# Shaping a nanobody against a rhodanese domain-containing protein

The target is a rhodanese domain-containing protein from the PVC group: MIDPSWEVDVPSVMEMKSVRMIDIRTADEVAFAPLAGEHEHIPMDRLLNEPEAIHPDEVTILVCAAGIRSGMATEWFRKQGVDSVYSLIGGQPVWNQIYTMN

The starting nanobody, numbered sequentially and not by an antibody scheme: QVQLVETGGGLVQPGGSLKLSCAASGSLSKYLLVGWYRQAPGKQRELVATMYNDFPFISEDSVKGRFTISRDNAKNTVYLQMNSLKPEDTAVYYCNAGDGDGETPNYWGQGTQVTVSS

Predicted complex (target, then binder):
């Protein structure tokens, strides 16, 4: 469970002008249920081993299946002083549901 | 489903070390998230350390630098190396395994007692 101010819901992300979306799920998960819209795919273990992929000047939204993994990764980055990272509440299924409605 | 059994607990003097083991009854490699929790008498269960695949997270500043989590998927075992033990580390230690998405049940061991006392 992470600080709620480090979480963001889908409607809020869709109102942002400049945001980087990273799908941190496994390759198998992405193949089975692709994330809708513009995004990058960096599996969580790769992201944590290559943390320089996150730029502190960019608002970056981490997406997983339900918000558990993205919450853990967000907390880790926040504790490293990277304040530009957020966890998407509800994960890929909620994002896709709302994204395809628009 | 998987059964988890913790071993390696016991009585140790302050400053001592213990290595806890958590043996899984089936393949541990399919559980991306594994971890150790502890519960002292009268306290809530708290996360000590967790590991996503091969990446460890240490949850508490009070154990940082003293405890190390690791896993051996070939042996279906999760470890917690505990060094420089203090009386405040006295608790029942529980192993946990899950898939990391929050949609499936987490599996818990029965726990192993660690007592740090002179």
């Amino acid at each position: 469970m992470i600080d709620p101010s480090w979480e963001v819901d889908v409607p809020s992300v869709m109102e942002m002008k400049s945001v980087r979306m990273i799908d941190i799920r496994t390759a198998d998960e992405v193949a089975f249920a692709p994330l809708a819209g513009e995004h990058e795919h960096i599996p969580m273990d790769r992201l944590l081993n290559e943390p320089e992929a996150i730029h502190p000047d960019e608002v970056t939204i981490l997406v997983c299946a339900a918000g558990i993994r993205s919450g853990m990764a967000t907390e880790w980055f926040r504790k490293q002083g990277v304040d530009s990272v957020y966890s998407l509440i509800g994960g890929q299924p909620v994002w896709n549901q709302i994204y395809t409605m628009n | 489903q998987v059964q988890l059994v913790e071993t390696g607990g016991g009585l140790v003097q302050p400053g001592g070390s213990l290595k806890l083991s958590c043996a899984a009854s089936g393949s541990l490699s399919k559980y991306l998230l594994v971890g150790w929790y502890r519960q002292a008498p009268g306290k809530q269960r708290e996360l000590v350390a967790t590991m996503y695949n091969d990446f460890p997270f240490i949850s508490e500043d009070s154990v940082k630098g003293r405890f190390t989590i690791s896993r051996d998927n070939a042996k279906n075992t999760v470890y917690l190396q505990m060094n420089s033990l203090k009386p405040e580390d006295t608790a029942v230690y529980y192993c946990n395994a899950g898939d990391g998405d929050g949609e499936t049940p987490n599996y818990w061991g029965q726990g192993t007692q660690v007592t740090v006392s002179s």

Every structure and binding outcome here comes from computational prediction, and none has been measured.

## Candidate 1: positions 52, 55 and 100

What's the verdict on three binder replacements, Y to K at position 52, F to Y at position 55 and G to L at position 100?

Prediction: Detrimental. The starting nanobody remains the parent sequence, the best design so far.

Positions 52 and 55 lie in the binder's CDR2 loop, and 100 lies in CDR3. Neither design docks convincingly, so contacts cannot tell us which replacement hurts.

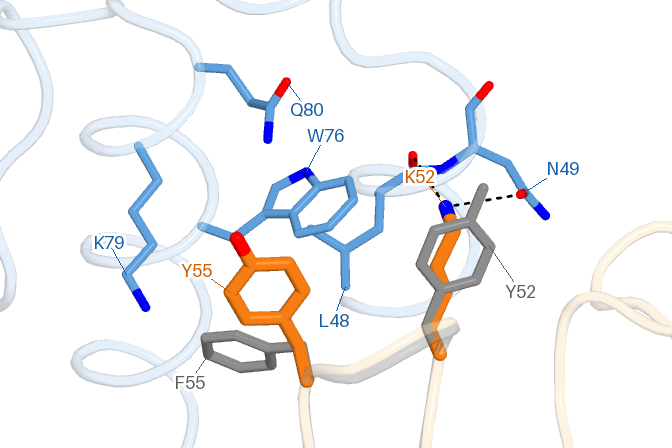
Y to K at position 52 and F to Y at position 55 (old side chains gray, new orange) near target L48, N49 and W76 (blue), with the parent overlaid on the new pose. Each close-up shows one of several predicted models, with close polar atoms joined by dashes; only those that persist from model to model count as bonds in the text.

## Candidate 2: position 52

I'm worried that Y to E at position 52 might wreck binding. Should I be?

Prediction: Yes, binding is expected to worsen, and the parent sequence stays.

An aromatic ring in CDR2 gives way to a smaller, negatively charged side chain. The ring may be missed, although there is no reliable pose to check that against.

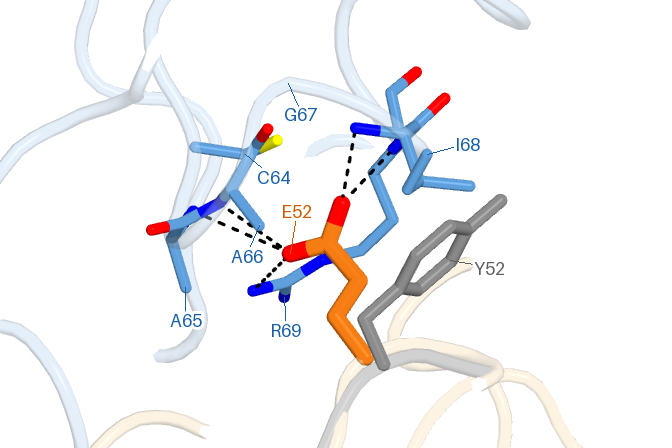
Y to E at position 52 beside target C64 through R69, with the parent overlaid on the new pose.

## Candidate 3: position 100

After G to Y at position 100, does the nanobody bind more or less avidly?

Prediction: Apparently neither; modelled binding looks about the same, and the replacement is not kept.

Trading flexible glycine for a bulky ring is a substantial change to CDR3, yet the binder's placement remains uncertain.

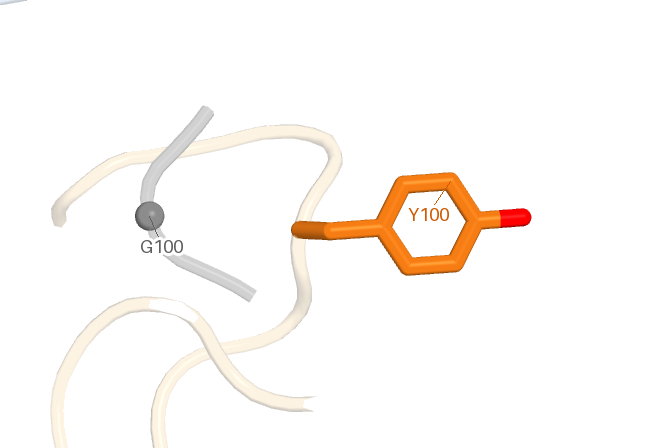
G to Y at position 100, with the parent overlaid on the new pose and no target residue near enough to draw.

## Candidate 4: positions 57, 100 and 103

What's the likely effect of F to I at position 57, G to T at position 100 and E to M at position 103?

Prediction: Likely no real change in computed binding. The parent sequence stands.

CDR2 loses a ring, while CDR3 loses a glycine and a negative charge. With no trustworthy pose, we cannot tell whether each replacement is harmless or their effects cancel.

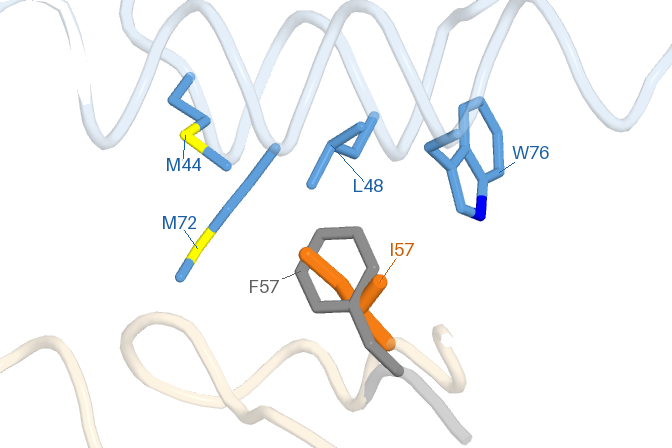
F to I at position 57, with target M44, L48, M72 and W76.

## Candidate 5: position 55

For F to Y at position 55 alone, in which direction does binding move, if at all?

Prediction: Downward. Modelled binding deteriorates, so the binder keeps F55.

Tyrosine adds only a hydroxyl, which suggests that a polar tip on this CDR2 ring is unwelcome. Both complexes are too uncertain to show why.

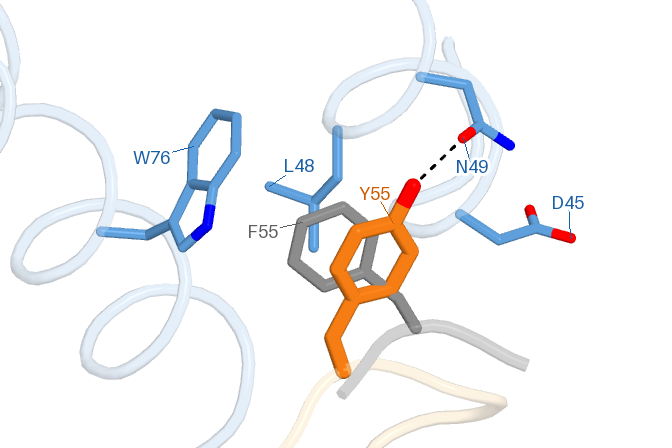
F to Y at position 55, with target D45, L48, N49 and W76.

## Candidate 6: position 57

What consequence should we expect for target engagement from F to L at position 57?

Prediction: Probably stronger engagement. This candidate becomes the parent sequence.

The binder now has a credible pose, with its L57 nestled against target M44, L48, M72 and W76. These helical residues form a hydrophobic patch, and leucine plausibly fits it better than a larger, rigid ring. Isoleucine brought no gain in candidate 4, so shape may matter, though the accompanying replacements cloud that comparison.

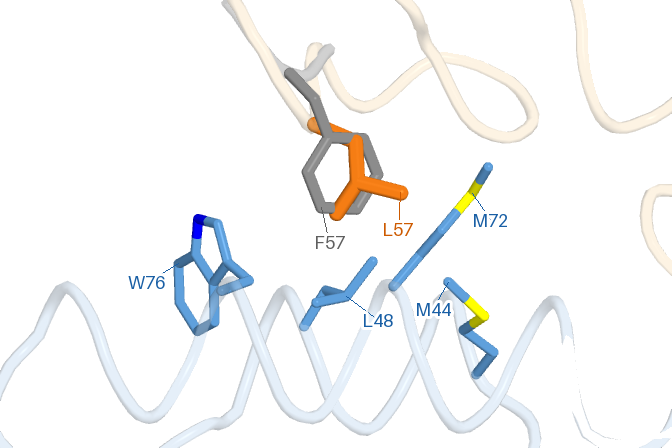
F to L at position 57, with target M44, L48, M72 and W76.

## Candidate 7: position 52

What's the verdict on Y to L at position 52?

Prediction: Highly detrimental. The parent sequence is retained.

In the parent, binder Y52 rests against target M44, D45 and R69. With leucine there, the binder no longer docks reliably. Hydrophobicity alone seems insufficient, perhaps because a flat ring offers methionine and arginine a broader surface to lie against.

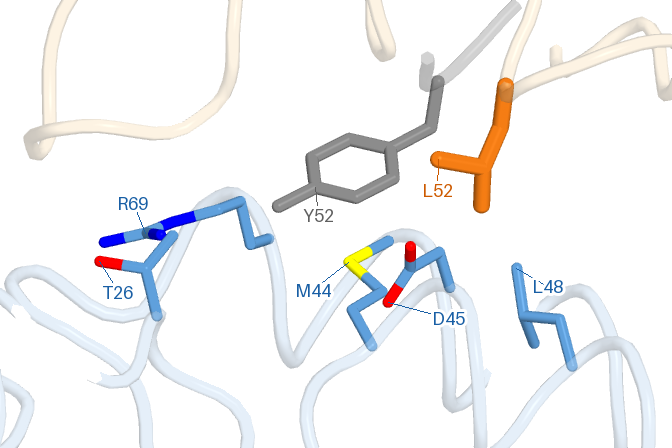
Y to L at position 52, with target M44, D45 and R69.

## Candidate 8: position 52

Should I worry that Y to K at position 52 might wreck binding?

Prediction: Yes, binding is predicted to worsen sharply, and Y52 stays.

Lysine could in principle pair with target D45, but it also brings positive charge toward target R69 and gives up the ring's packing. Either could explain why the pose becomes uncertain.

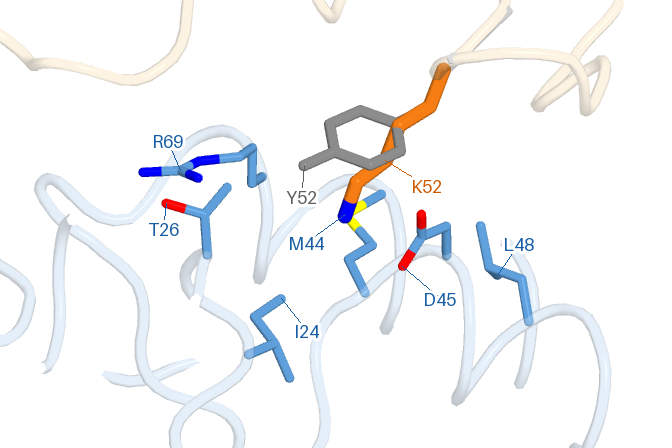
Y to K at position 52, laid onto the parent's pose near target M44, D45 and R69.

## Candidate 9: positions 52, 57 and 59

After Y to W at position 52, L to W at position 57 and S to P at position 59, does the nanobody bind more or less avidly?

Prediction: Less avidly, it seems. None of these is carried forward.

The pose shifts. Binder W52 keeps target M44 and R69 but trades D45 for M72. Binder W57 leaves target M44, L48 and W76, lying instead against I2, I68, G71, M72 and E75 and hydrogen bonding to E75. Binder L33 loses target M72.

There are other new contacts. Where binder S59 grazed target K79, P59 makes a backbone hydrogen bond with target M1. Binder E60 also bonds to that residue's backbone, and binder K64 forms a salt bridge with target E75. These apparently cannot make up for the disturbed hydrophobic fit.

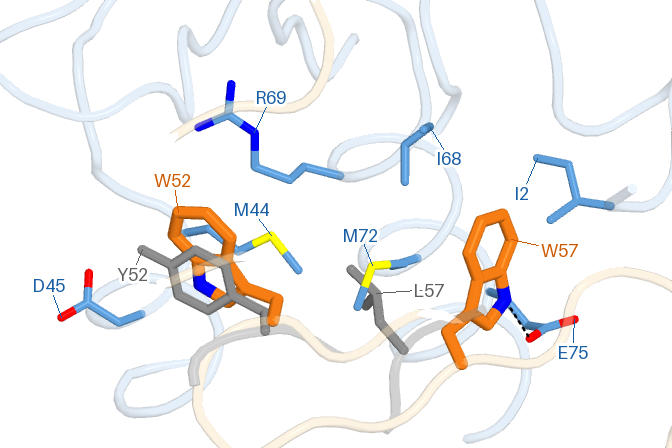
L to W at position 57 and Y to W at position 52 near target M44, R69, M72 and E75, with the parent overlaid on the new pose.

## Candidate 10: position 52

What's the likely effect of Y to F at position 52?

Prediction: Likely no real change, so the parent sequence keeps tyrosine.

Binder F52 preserves the contacts with target M44, D45 and R69 and adds L48, while binder D101 comes near the like-charged target E29. The ring appears to matter more than its hydroxyl.

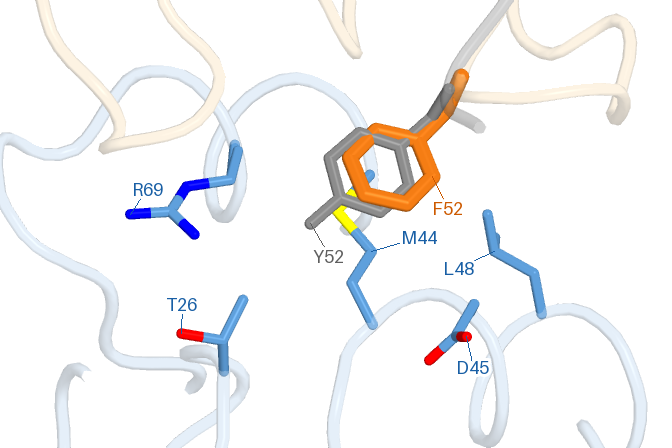
Y to F at position 52, with target M44, D45, L48 and R69.

## Candidate 11: position 58

For I to Q at position 58, which way does binding move, if at all?

Prediction: Upward. Modelled binding improves, and Q58 joins the parent sequence.

Binder I58 sat against target M72, whereas glutamine only brushes M72 and E75. Lighter contact does not itself explain a gain. Possibly a polar amide suits this edge of the hydrophobic patch, next to a charged residue.

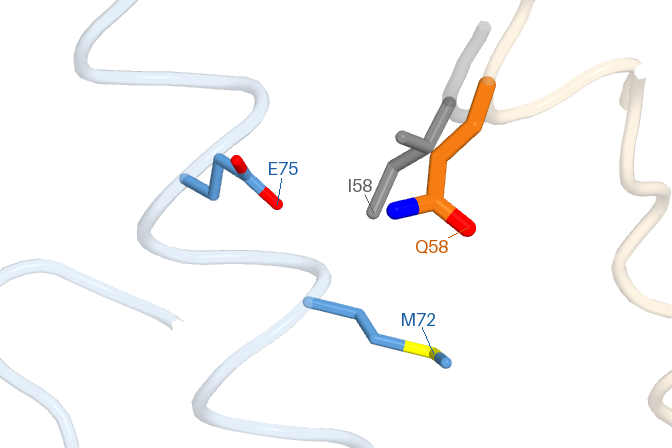
I to Q at position 58, with target M72 and E75.

## Candidate 12: positions 52, 53 and 58

What happens to target engagement with Y to E at position 52, N to L at position 53 and Q to K at position 58?

Prediction: Probably far weaker engagement. The candidate is dropped.

In the current parent, binder Y52 adds a hydrogen bond with target R69 to its packing, and binder N53 hydrogen bonds to target D45. Both side chains go, along with the lightly contacting Q58, and no dependable pose remains. The blame cannot be divided among the three.

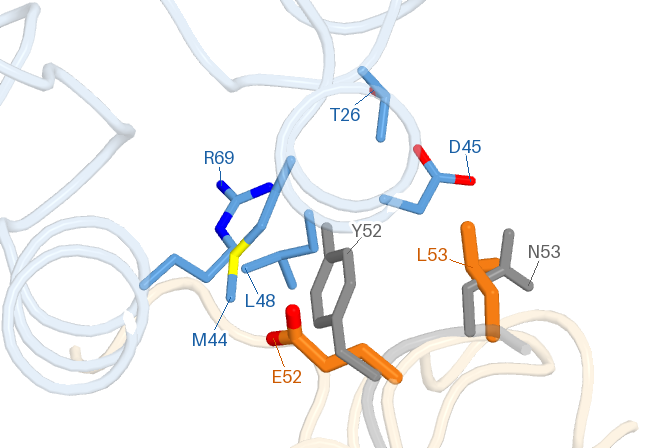
Y to E at position 52 and N to L at position 53, laid onto the parent's pose near target M44, D45 and R69.

## Candidate 13: position 52

What's the verdict on Y to R at position 52?

Prediction: Highly detrimental. The parent sequence is unchanged.

The binder loses its well-defined placement. Arginine has a flat, hydrogen-bonding end, but it would put positive charge beside target R69, and it seems a poor substitute for the ring against target M44 and D45.

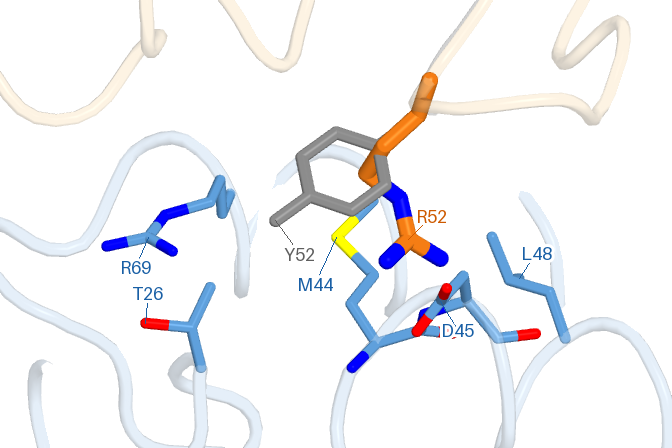
Y to R at position 52, laid onto the parent's pose near target M44, D45 and R69.

## Candidate 14: position 102

I'm worried that G to S at position 102 might spoil binding. Should I be?

Prediction: No, it seems to leave computed binding alone. The parent sequence stays as it is.

Binder G102 only skims target I68, and serine makes no lasting contact, so little appears to be at stake at this CDR3 position.

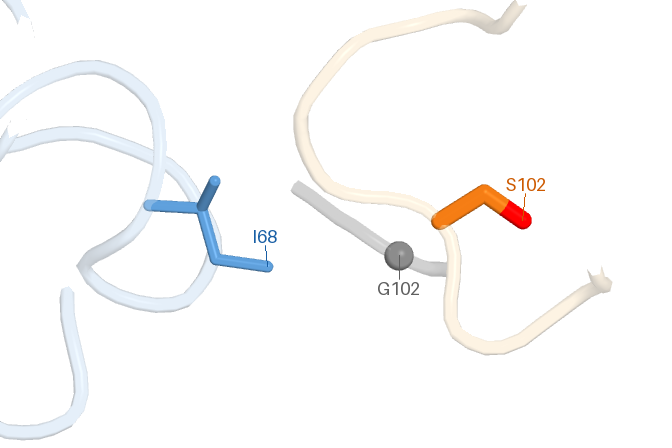
G to S at position 102, with target I68.

## Candidate 15: positions 54, 55 and 103

After D to A at position 54, F to Y at position 55 and E to R at position 103, is binding more or less avid?

Prediction: Less avid, it seems, and the candidate is set aside.

Binder A54 removes a negative charge near target D45. Binder R103, replacing a glutamate that grazed target A65, forms a salt bridge with target E29 but approaches the positive R69. Binder Y55 keeps target L48 and N49 while exchanging W76 for D45. That replacement is a reasonable suspect, since it hurt on its own in candidate 5.

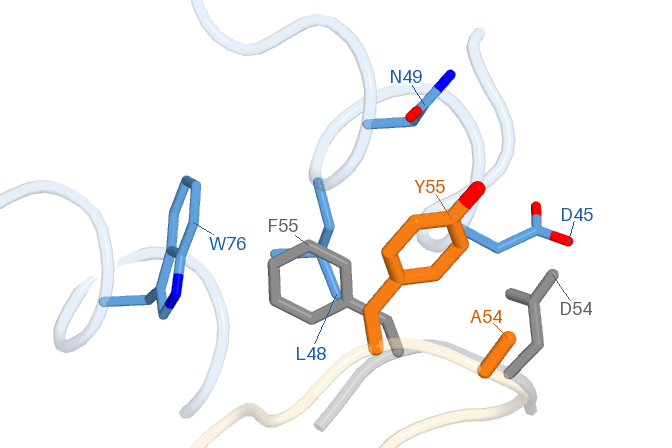
F to Y at position 55 and D to A at position 54, with target D45, L48, N49 and W76.

## Candidate 16: positions 54, 100 and 103

What's the likely effect of D to S at position 54, G to I at position 100 and E to D at position 103?

Prediction: Likely a loss in modelled binding, so none is kept.

Binder S54 removes the charge near target D45, and binder D103 settles against target I68. However, binder G100's backbone hydrogen bond with target R69 disappears, I100 merely brushes target E29, and binder D101 loses target A65. The CDR3 changes may cost more than the charge relief returns.

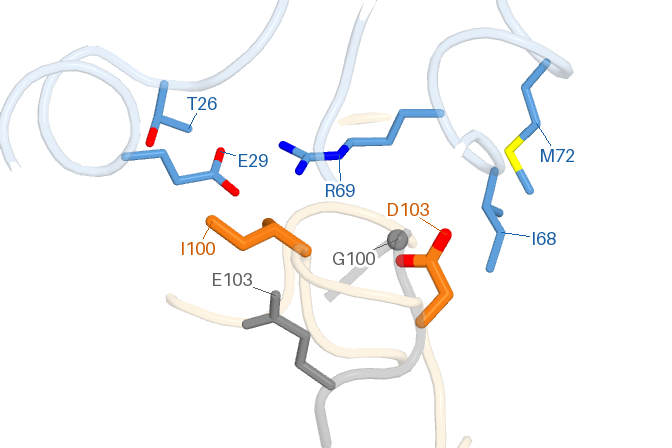
E to D at position 103 and G to I at position 100 near target E29, I68 and R69, with the parent overlaid on the new pose.

## Candidate 17: positions 52, 101 and 103

For Y to F at position 52, D to E at position 101 and E to D at position 103, what is the direction of any change?

Prediction: Steeply downward. Computed binding deteriorates greatly, and the parent sequence holds.

Binder D101 sits against the target loop at C64 to A66, hydrogen bonds to the backbone of A66, G67, I68 and R69, and forms a salt bridge with R69. E101, one methylene longer, only grazes target E29 and R69. Binder D103 partly takes over, bonding to the backbone of target A65 and A66 and pairing with R69.

Binder F52 loses the hydrogen bond to target R69, but that replacement was neutral alone in an earlier parent. The disrupted D101 network is the likelier cause.

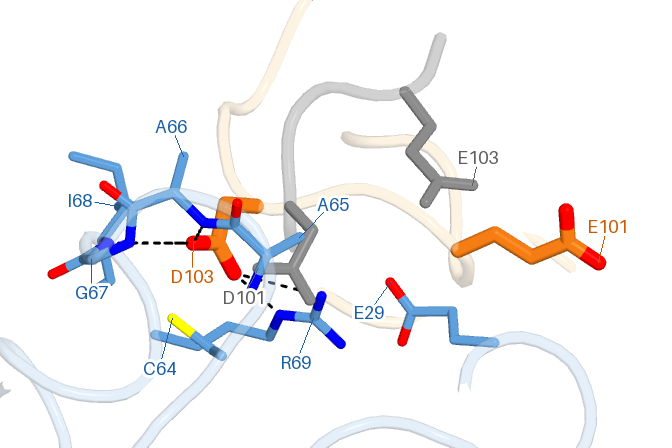
D to E at position 101 and E to D at position 103 near target E29 and C64 through R69, with the parent overlaid on the new pose.

## Candidate 18: positions 54, 102 and 105

How should target engagement respond to D to F at position 54, G to S at position 102 and P to E at position 105?

Prediction: Probably stronger engagement. All three enter the parent sequence.

None of the new side chains touches the target consistently, so contacts explain little. Removing binder D54 may ease repulsion from target D45, although candidates 15 and 16 also removed it, alongside other replacements, and fared worse. S102 was neutral alone, and the effects of F54 and E105 cannot be separated.

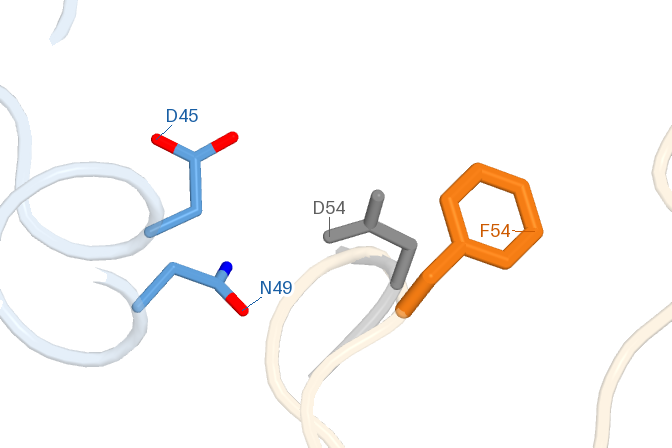
D to F at position 54, with target D45 and N49.

## Candidate 19: position 100

What's the verdict on G to D at position 100?

Prediction: Detrimental. The binder keeps G100.

In this parent, glycine lightly touches target I68 and R69. Aspartate gains packing and a salt bridge with R69, but neighbouring binder D101 trades its hydrogen bond to the backbone of target G67 for one to A65. The added acid may compete for R69 and nudge D101 out of a better arrangement.

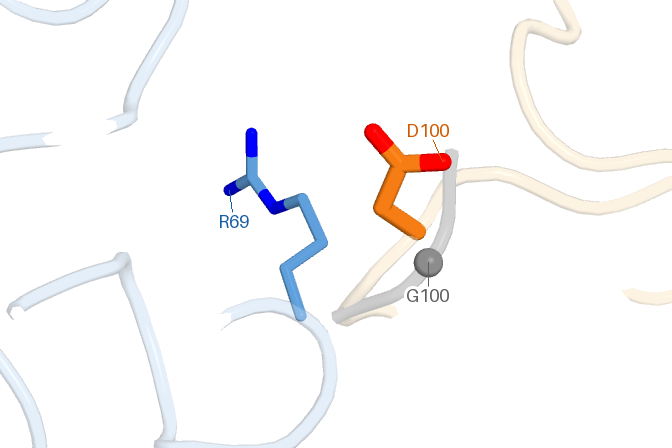
G to D at position 100, with target R69.

## The best design

Candidate 18 is the best overall and is predicted to bind far better than the start. It carries D to F at position 54, F to L at position 57, I to Q at position 58, G to S at position 102 and P to E at position 105.

Its sequence: QVQLVETGGGLVQPGGSLKLSCAASGSLSKYLLVGWYRQAPGKQRELVATMYNFFPLQSEDSVKGRFTISRDNAKNTVYLQMNSLKPEDTAVYYCNAGDGDSETENYWGQGTQVTVSS

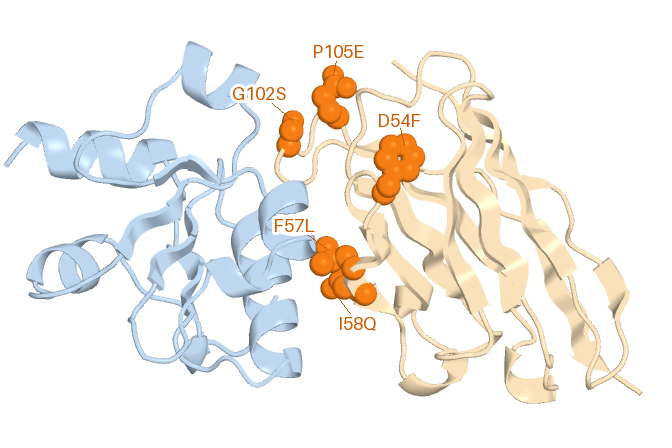
The whole final complex, with the target pale blue, the binder pale orange and side chains that differ from the start as orange spheres.

## What this target wants from a binder

In the confidently modelled final interface, the target's helices are met mainly by CDR2. The predictions favor leucine at binder position 57, against target M44, L48, M72 and W76, and phenylalanine at 55, against target L48, N49 and W76. Binder position 52 suits a tyrosine or phenylalanine ring over target M44, D45 and R69. From CDR1, binder L33 adds packing against target M72.

Polar contacts complete the site. Binder N53 hydrogen bonds to target D45, and in the final model binder Q58 hydrogen bonds to target E75. At binder position 101, the predictions favor a short aspartate that engages the target backbone from A66 to R69 and pairs with R69, with glycine kept beside it at 100.

They disfavor charged or aliphatic residues at binder position 52, tyrosine at 55 and aspartate at 100. Less certainly, because the evidence comes from combined replacements, they argue against tryptophan at 57, glutamate at 101 and an acid at 54. A new salt bridge is not expected to pay for itself if it comes with disruption of the hydrophobic patch or the D101 network.